Designing a minibinder for an Acetobacter phage tail assembly protein

This site on a phage tail assembly protein from Acetobacter poses a problem of mixed chemistry. Its largely helical surface sets oily methionines and leucines beside charged side chains and backbone groups, which are costly to take out of water unless they find new partners.

Target sequence: MTTDQKSILNDPRVTNNADGTVSVTLSKPVSLTTDGEVLTSIQLGPLNGKAMVDMINYTREGDRMASIIQSSSGIVGPKGDALIKELSGYDFLLLSEVASTFLGSGQTTGQ

Starting minibinder, 73 residues: SELEETILSLKNSLLDMLEGMVAQIEDPEKRREARDLVDLMRRIIAFNRGQPGALARINAAQRVIEQRLTRLQ

Structure prediction before any mutation:
Amino acid sequence: MTTDQKSILNDPRVTNNADGTVSVTLSKPVSLTTDGEVLTSIQLGPLNGKAMVDMINYTREGDRMASIIQSSSGIVGPKGDALIKELSGYDFLLLSEVASTFLGSGQTTGQ
Amino acid sequence: SELEETILSLKNSLLDMLEGMVAQIEDPEKRREARDLVDLMRRIIAFNRGQPGALARINAAQRVIEQRLTRLQ
């Protein structure tokens, strides 16, 4: 579908916030499971040490992408798994790209 | 370092995916400019690889290049 690919390149859904976080409006709402919570946007920020350990321990790039999305968004555990499962392929790629800009910022590892 | 190499590998994989999407751009002028931006990002990664502060500079460049890609519309 050309519409989804076109959206990445002309996508007002990505907003750089003043505090250094990045807000991404999803192409479609995502249900996070049994709690009934529905997300229409996700805020991404600095990663934690677990994300760094996961980067070392995972061997598949898809697992690494999912891990940094979960860490950056703070949506972890079963809710994080539900998020990854329900994201469109386009939204997964977009969130992965944004989250990856927080890798190696020095805010999660120091030096 | 091992962590840095893993991060750069992930970024190159993301660029591979983005390159596939750039190939689908209908306007040939925009497609060429987008491809040039992806190529530039790859060169920036390669140039900084192994240097002190590489990831910070790569992340900053990535933000600028992504912003330019979104403005091609």

All structures here are modelled, and their binding effects are predicted rather than measured. Each candidate is made from the working design, the best so far, and compared with it. Replacements always refer to the binder.

Should Asn59Val be considered a gain-of-binding variant? No, it is predicted to lose binding. Asn59, in binder helix 3, hydrogen-bonds to the backbone of target Thr101 and Leu103. Valine's side chain cannot do this, which may explain why the candidate has no reliable pose.

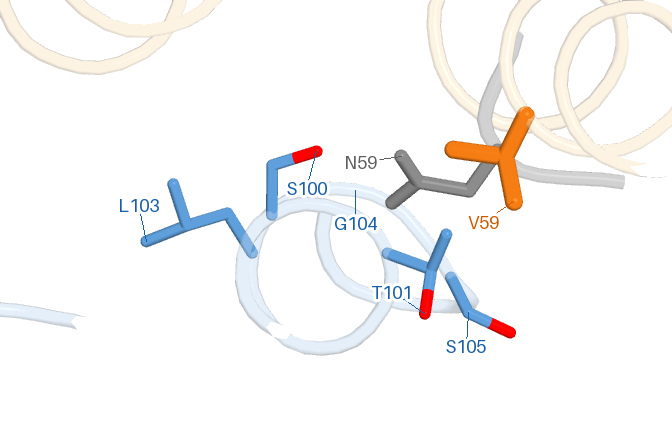
Asn59Val, with the old side chain gray, the new one orange, and target residues including Thr101 and Leu103 blue. Here and below, any dashes link polar atoms that lie close in one sampled model; the text goes by what most predictions agree on, which may be fewer bonds.

Does Leu55Gln+Asn59Ala give the target a stronger partner? No, a weaker one is predicted. Binder Leu55 only grazes target Leu103 and Gly104, whereas Asn59 again gives up its hydrogen bonding. That seems the likelier cost, but the pose is uncertain and neither replacement is isolated.

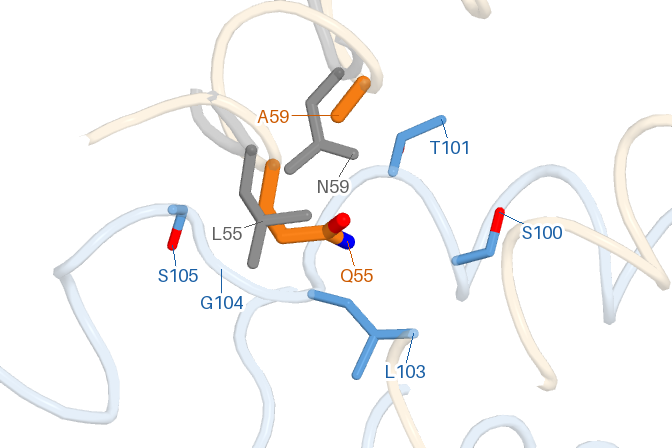
Leu55Gln+Asn59Ala, overlaid on the earlier pose beside target Thr101, Leu103 and Gly104.

Say we introduce Leu72Pro: gain, loss, or no real change? A large predicted gain, and this becomes the working design. In the binder's terminal loop, leucine has no steady partner, while proline rests against target Pro12. Binder Leu18 also picks up target Leu93. Proline's constrained ring may help settle the binder's end against the target loop.

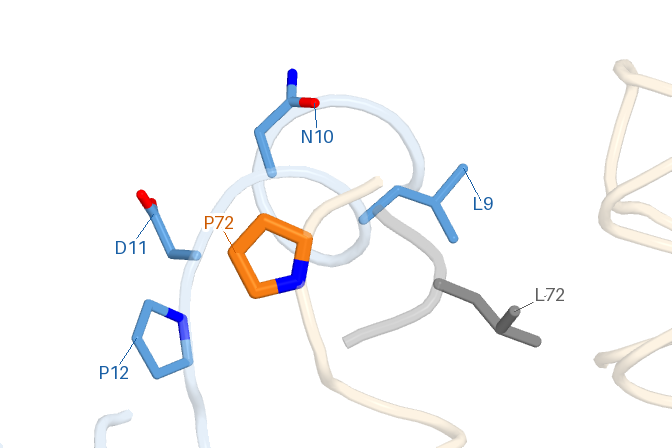
Leu72Pro near target Asp11 and Pro12, with the old binder overlaid on the new pose.

Is Thr6Trp a gain-of-affinity replacement? No, predicted affinity falls sharply. Thr6, in binder helix 1, nestles against target Met55 and Arg64. With tryptophan no dependable pose emerges, suggesting that its double ring is too bulky here.

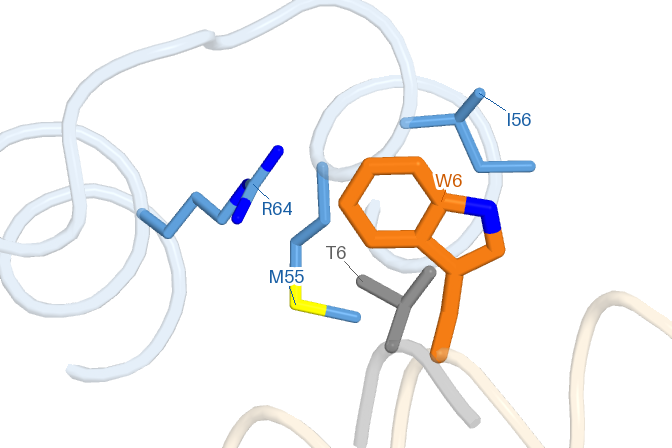
Thr6Trp beside target Met55, Ile56 and Arg64.

Should Thr6Trp+Leu10Phe count as a gain in binding? No, the predicted loss is large. Binder Trp6 keeps target Arg64 but loses Met55. Phe10 retains leucine's contacts with target Met55, Glu61 and Met65 and adds Arg64, Ile68 and Leu103. Binder Arg63 gains a hydrogen bond to the target's Thr101 backbone, while Ser9 loses its bond to target Glu61. Broader contact does not rescue Trp6, and the effect of Phe10 alone remains unknown.

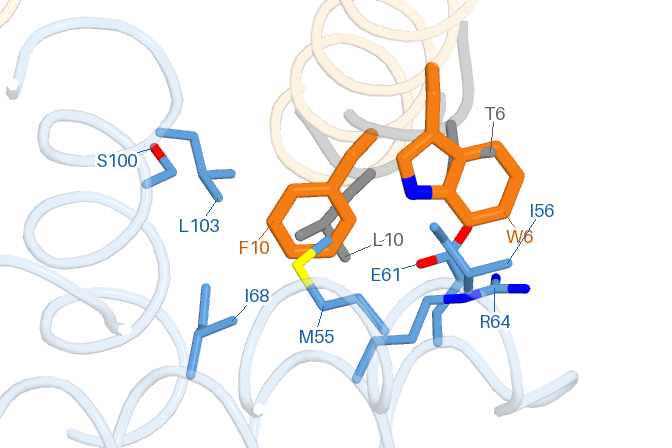
Thr6Trp+Leu10Phe among target Met55, Glu61, Arg64 and Ile68.

Would Lys11Met make a stronger partner than the working design? No, it is predicted to be far weaker. Binder Lys11 hydrogen-bonds to both the backbone and side chain of target Ser100. Methionine offers similar reach without a donor group, a plausible reason the candidate cannot be placed reliably.

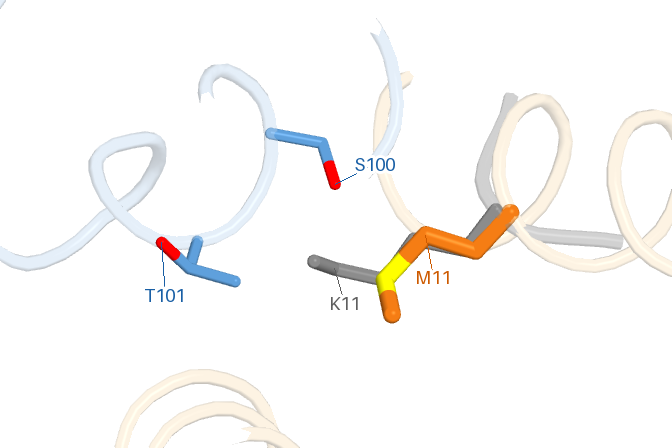
Lys11Met, overlaid on the earlier pose beside target Ser100 and Thr101.

Suppose we make Ser13Tyr: does binding rise, fall or hold? Predicted binding falls steeply. Binder Ser13 lies against target Glu61 and hydrogen-bonds to it. Tyrosine yields no convincing pose, perhaps because its ring carries the hydroxyl too far out and crowds the site.

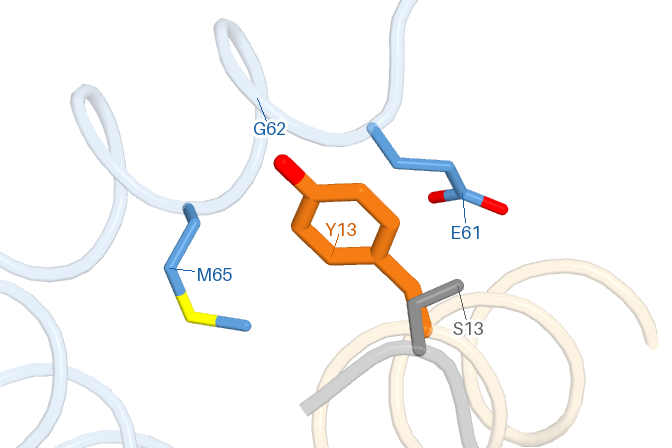
Ser13Tyr beside target Glu61, Gly62 and Met65.

Does Leu14Ala improve affinity? No, it greatly reduces computed affinity. Binder Leu14 fits against target Met65 and Ser96. Alanine leaves the pose unresolved, probably because a methyl group cannot fill the same space.

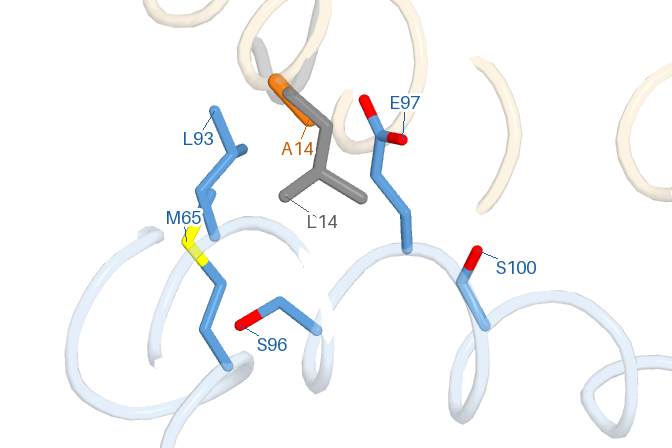
Leu14Ala, overlaid on the earlier pose near target Met65 and Ser96.

Is Leu3Phe+Leu14Ala a gain-of-binding variant? No, it too is predicted to lose heavily. Binder Leu3 only brushes target Met52, Met55, Ile56 and Gln107. Enlarging it restores no trustworthy pose and apparently cannot make up for trimming Leu14.

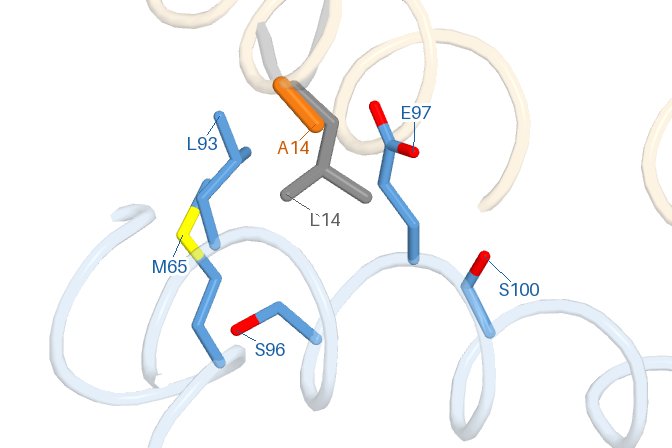
The Leu14Ala replacement of this pair, overlaid on the earlier pose near target Met65 and Ser96.

Does Thr6Arg offer the target a stronger partner? No, a much weaker one is expected. Threonine's fit against target Met55 and Arg64 gives way to an uncertain pose. Repulsion from Arg64 may contribute, although size would explain both this result and the tryptophan one.

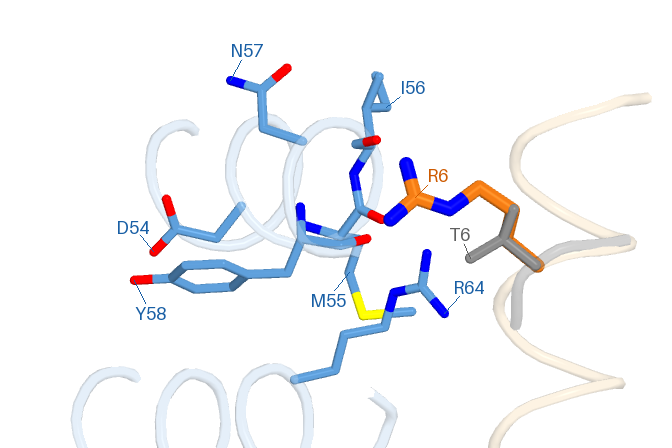
Thr6Arg, overlaid on the earlier pose near target Met55 and Arg64.

Say we engineer in Leu18Arg: gain, loss, or no real change? A large computed gain, which is carried forward. Like leucine, binder Arg18 lies against target Leu93, but it also forms a salt bridge with target Glu97. Its hydrocarbon stem and charged tip seem to suit this boundary between oily and acidic surface.

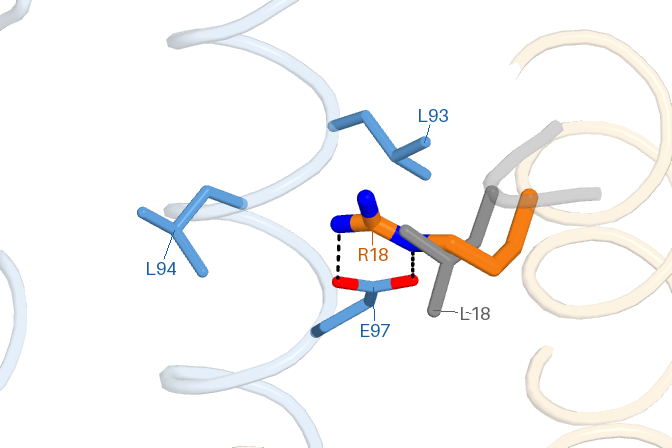
Leu18Arg beside target Leu93, Leu94 and Glu97.

Does Lys30Arg+Glu66Ile raise affinity? Yes, predicted affinity improves, and both replacements join the working design. Binder Glu66 puts a negative charge against target Glu97, whereas Ile66 contacts target Val14, Glu97 and Val98 without that repulsion. Binder Arg63 also reaches target Val22. Position 30, in helix 2, has no steady target contact either way, so Ile66 is the likelier contributor, though this pair cannot prove it.

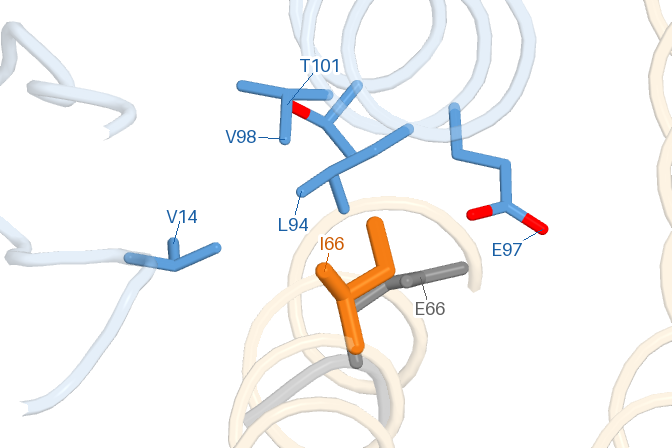
Glu66Ile among target Val14, Glu97 and Val98.

Should Ile66Tyr be considered a gain in binding? No, modelled binding declines. Tyrosine keeps target Glu97 but loses Val14 and Val98, and binder Lys11 loses its bond to the target's Ser100 side chain. A compact, branched hydrocarbon appears to match the valines better.

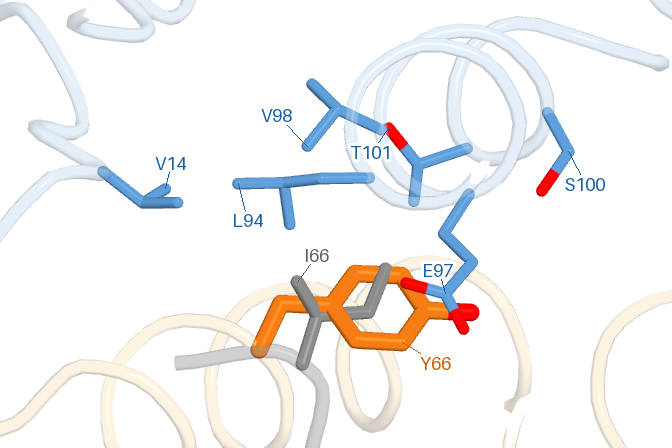
Ile66Tyr among target Val14, Glu97 and Val98.

Would Thr70Asp give the target a stronger partner? No, a roughly equivalent one is predicted, so Thr70 stays. Threonine touches target Val14 and Leu94. Aspartate touches target Pro12, Arg13 and Val14, hydrogen-bonding to the backbone of the latter two. Losses elsewhere may offset this: binder Leu3 leaves target Met52, and binder Gln67 loses its hydrogen bond to target Asn16.

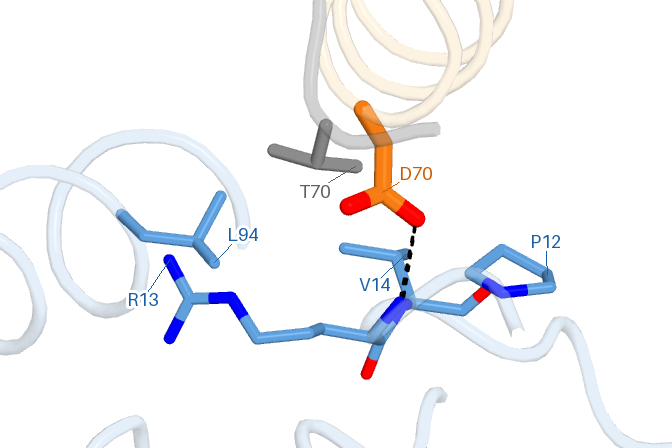
Thr70Asp beside target Pro12, Arg13, Val14 and Leu94.

Suppose we make Ser13Asn+Ala56Leu: gain, loss, or neither? No real change is predicted, and the pair is not kept. Binder Asn13 lacks serine's hydrogen bond to target Glu61 but still touches it and adds target Met65, possibly an even trade. Neither side chain at binder position 56 steadily meets the target.

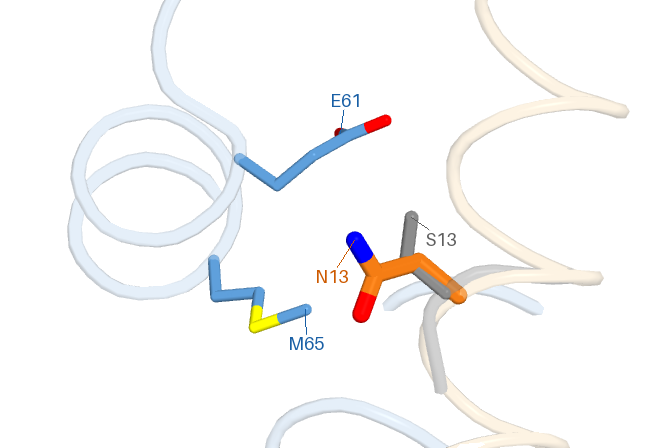
Ser13Asn beside target Glu61 and Met65.

Is Leu3Phe+Ile66Ser a gain-of-affinity pair? No, it lowers predicted affinity. Binder Phe3 keeps target Met52 and adds Ile56, but Ser66 loses the target valines and scarcely reaches Glu97. As with tyrosine, lost hydrophobic contact at position 66 is the probable cost, although the two replacements are not separated.

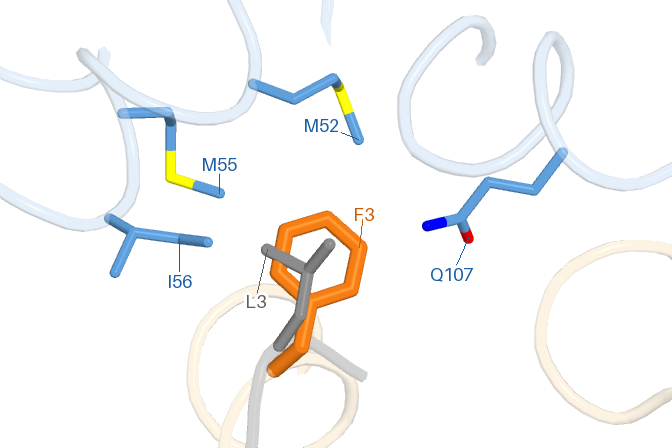
Leu3Phe near target Met52 and Ile56.

Should Asn59Leu count as a gain-of-binding variant? No, it brings a large predicted loss. Leucine lies against target Thr101, Gly104 and Ser105 but cannot make asparagine's hydrogen bonds to the target backbone, and binder Arg63 loses target Val22. Together with valine and alanine, this suggests that nonpolar contact cannot replace those bonds.

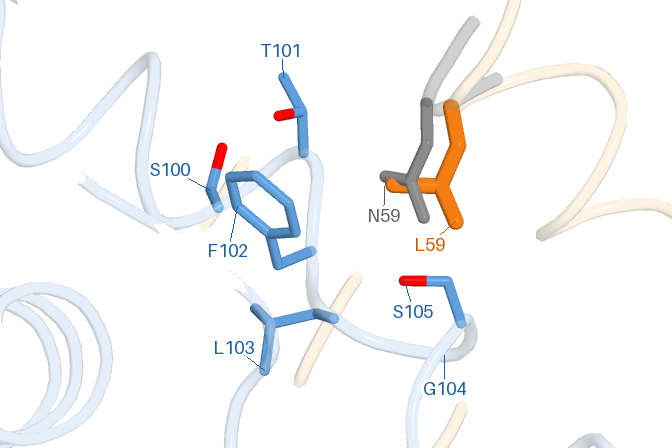
Asn59Leu beside target Thr101, Leu103, Gly104 and Ser105.

The best design overall carries Leu18Arg+Lys30Arg+Glu66Ile+Leu72Pro. It is predicted to bind far better than the start, and its interface is modelled with confidence.

Final sequence: SELEETILSLKNSLLDMREGMVAQIEDPERRREARDLVDLMRRIIAFNRGQPGALARINAAQRVIIQRLTRPQ

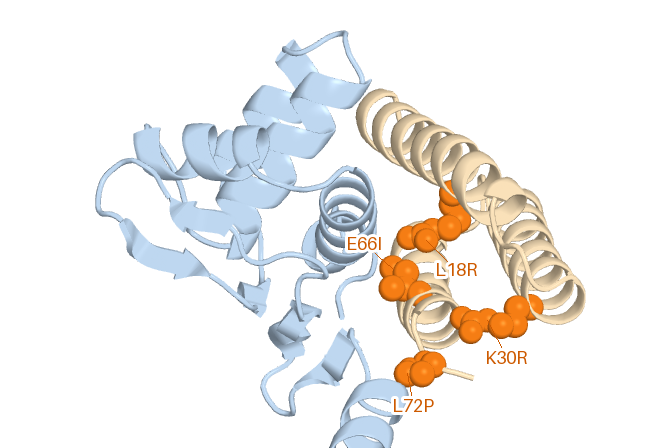
The final complex, with the target pale blue, the binder pale orange, and side chains that differ from the start as orange spheres.

The predictions favor an interface carried by binder helices 1 and 3. On helix 1, they favor compact side chains at positions 6 and 13, a hydrogen-bond donor at 11 for target Ser100, and arginine at 18 to span target Leu93 and Glu97. Binder Leu10, Leu14, Met17 and Met21 supply hydrophobic contact. On helix 3, they favor asparagine at 59 for the target backbone and a branched hydrophobic residue at 66, with proline at 72 in the following loop. They disfavor bulk at 6, a large ring at 13, trimming Leu14, nonpolar replacements at 11 or 59, and tyrosine at 66, where serine or a negative charge is probably also best avoided.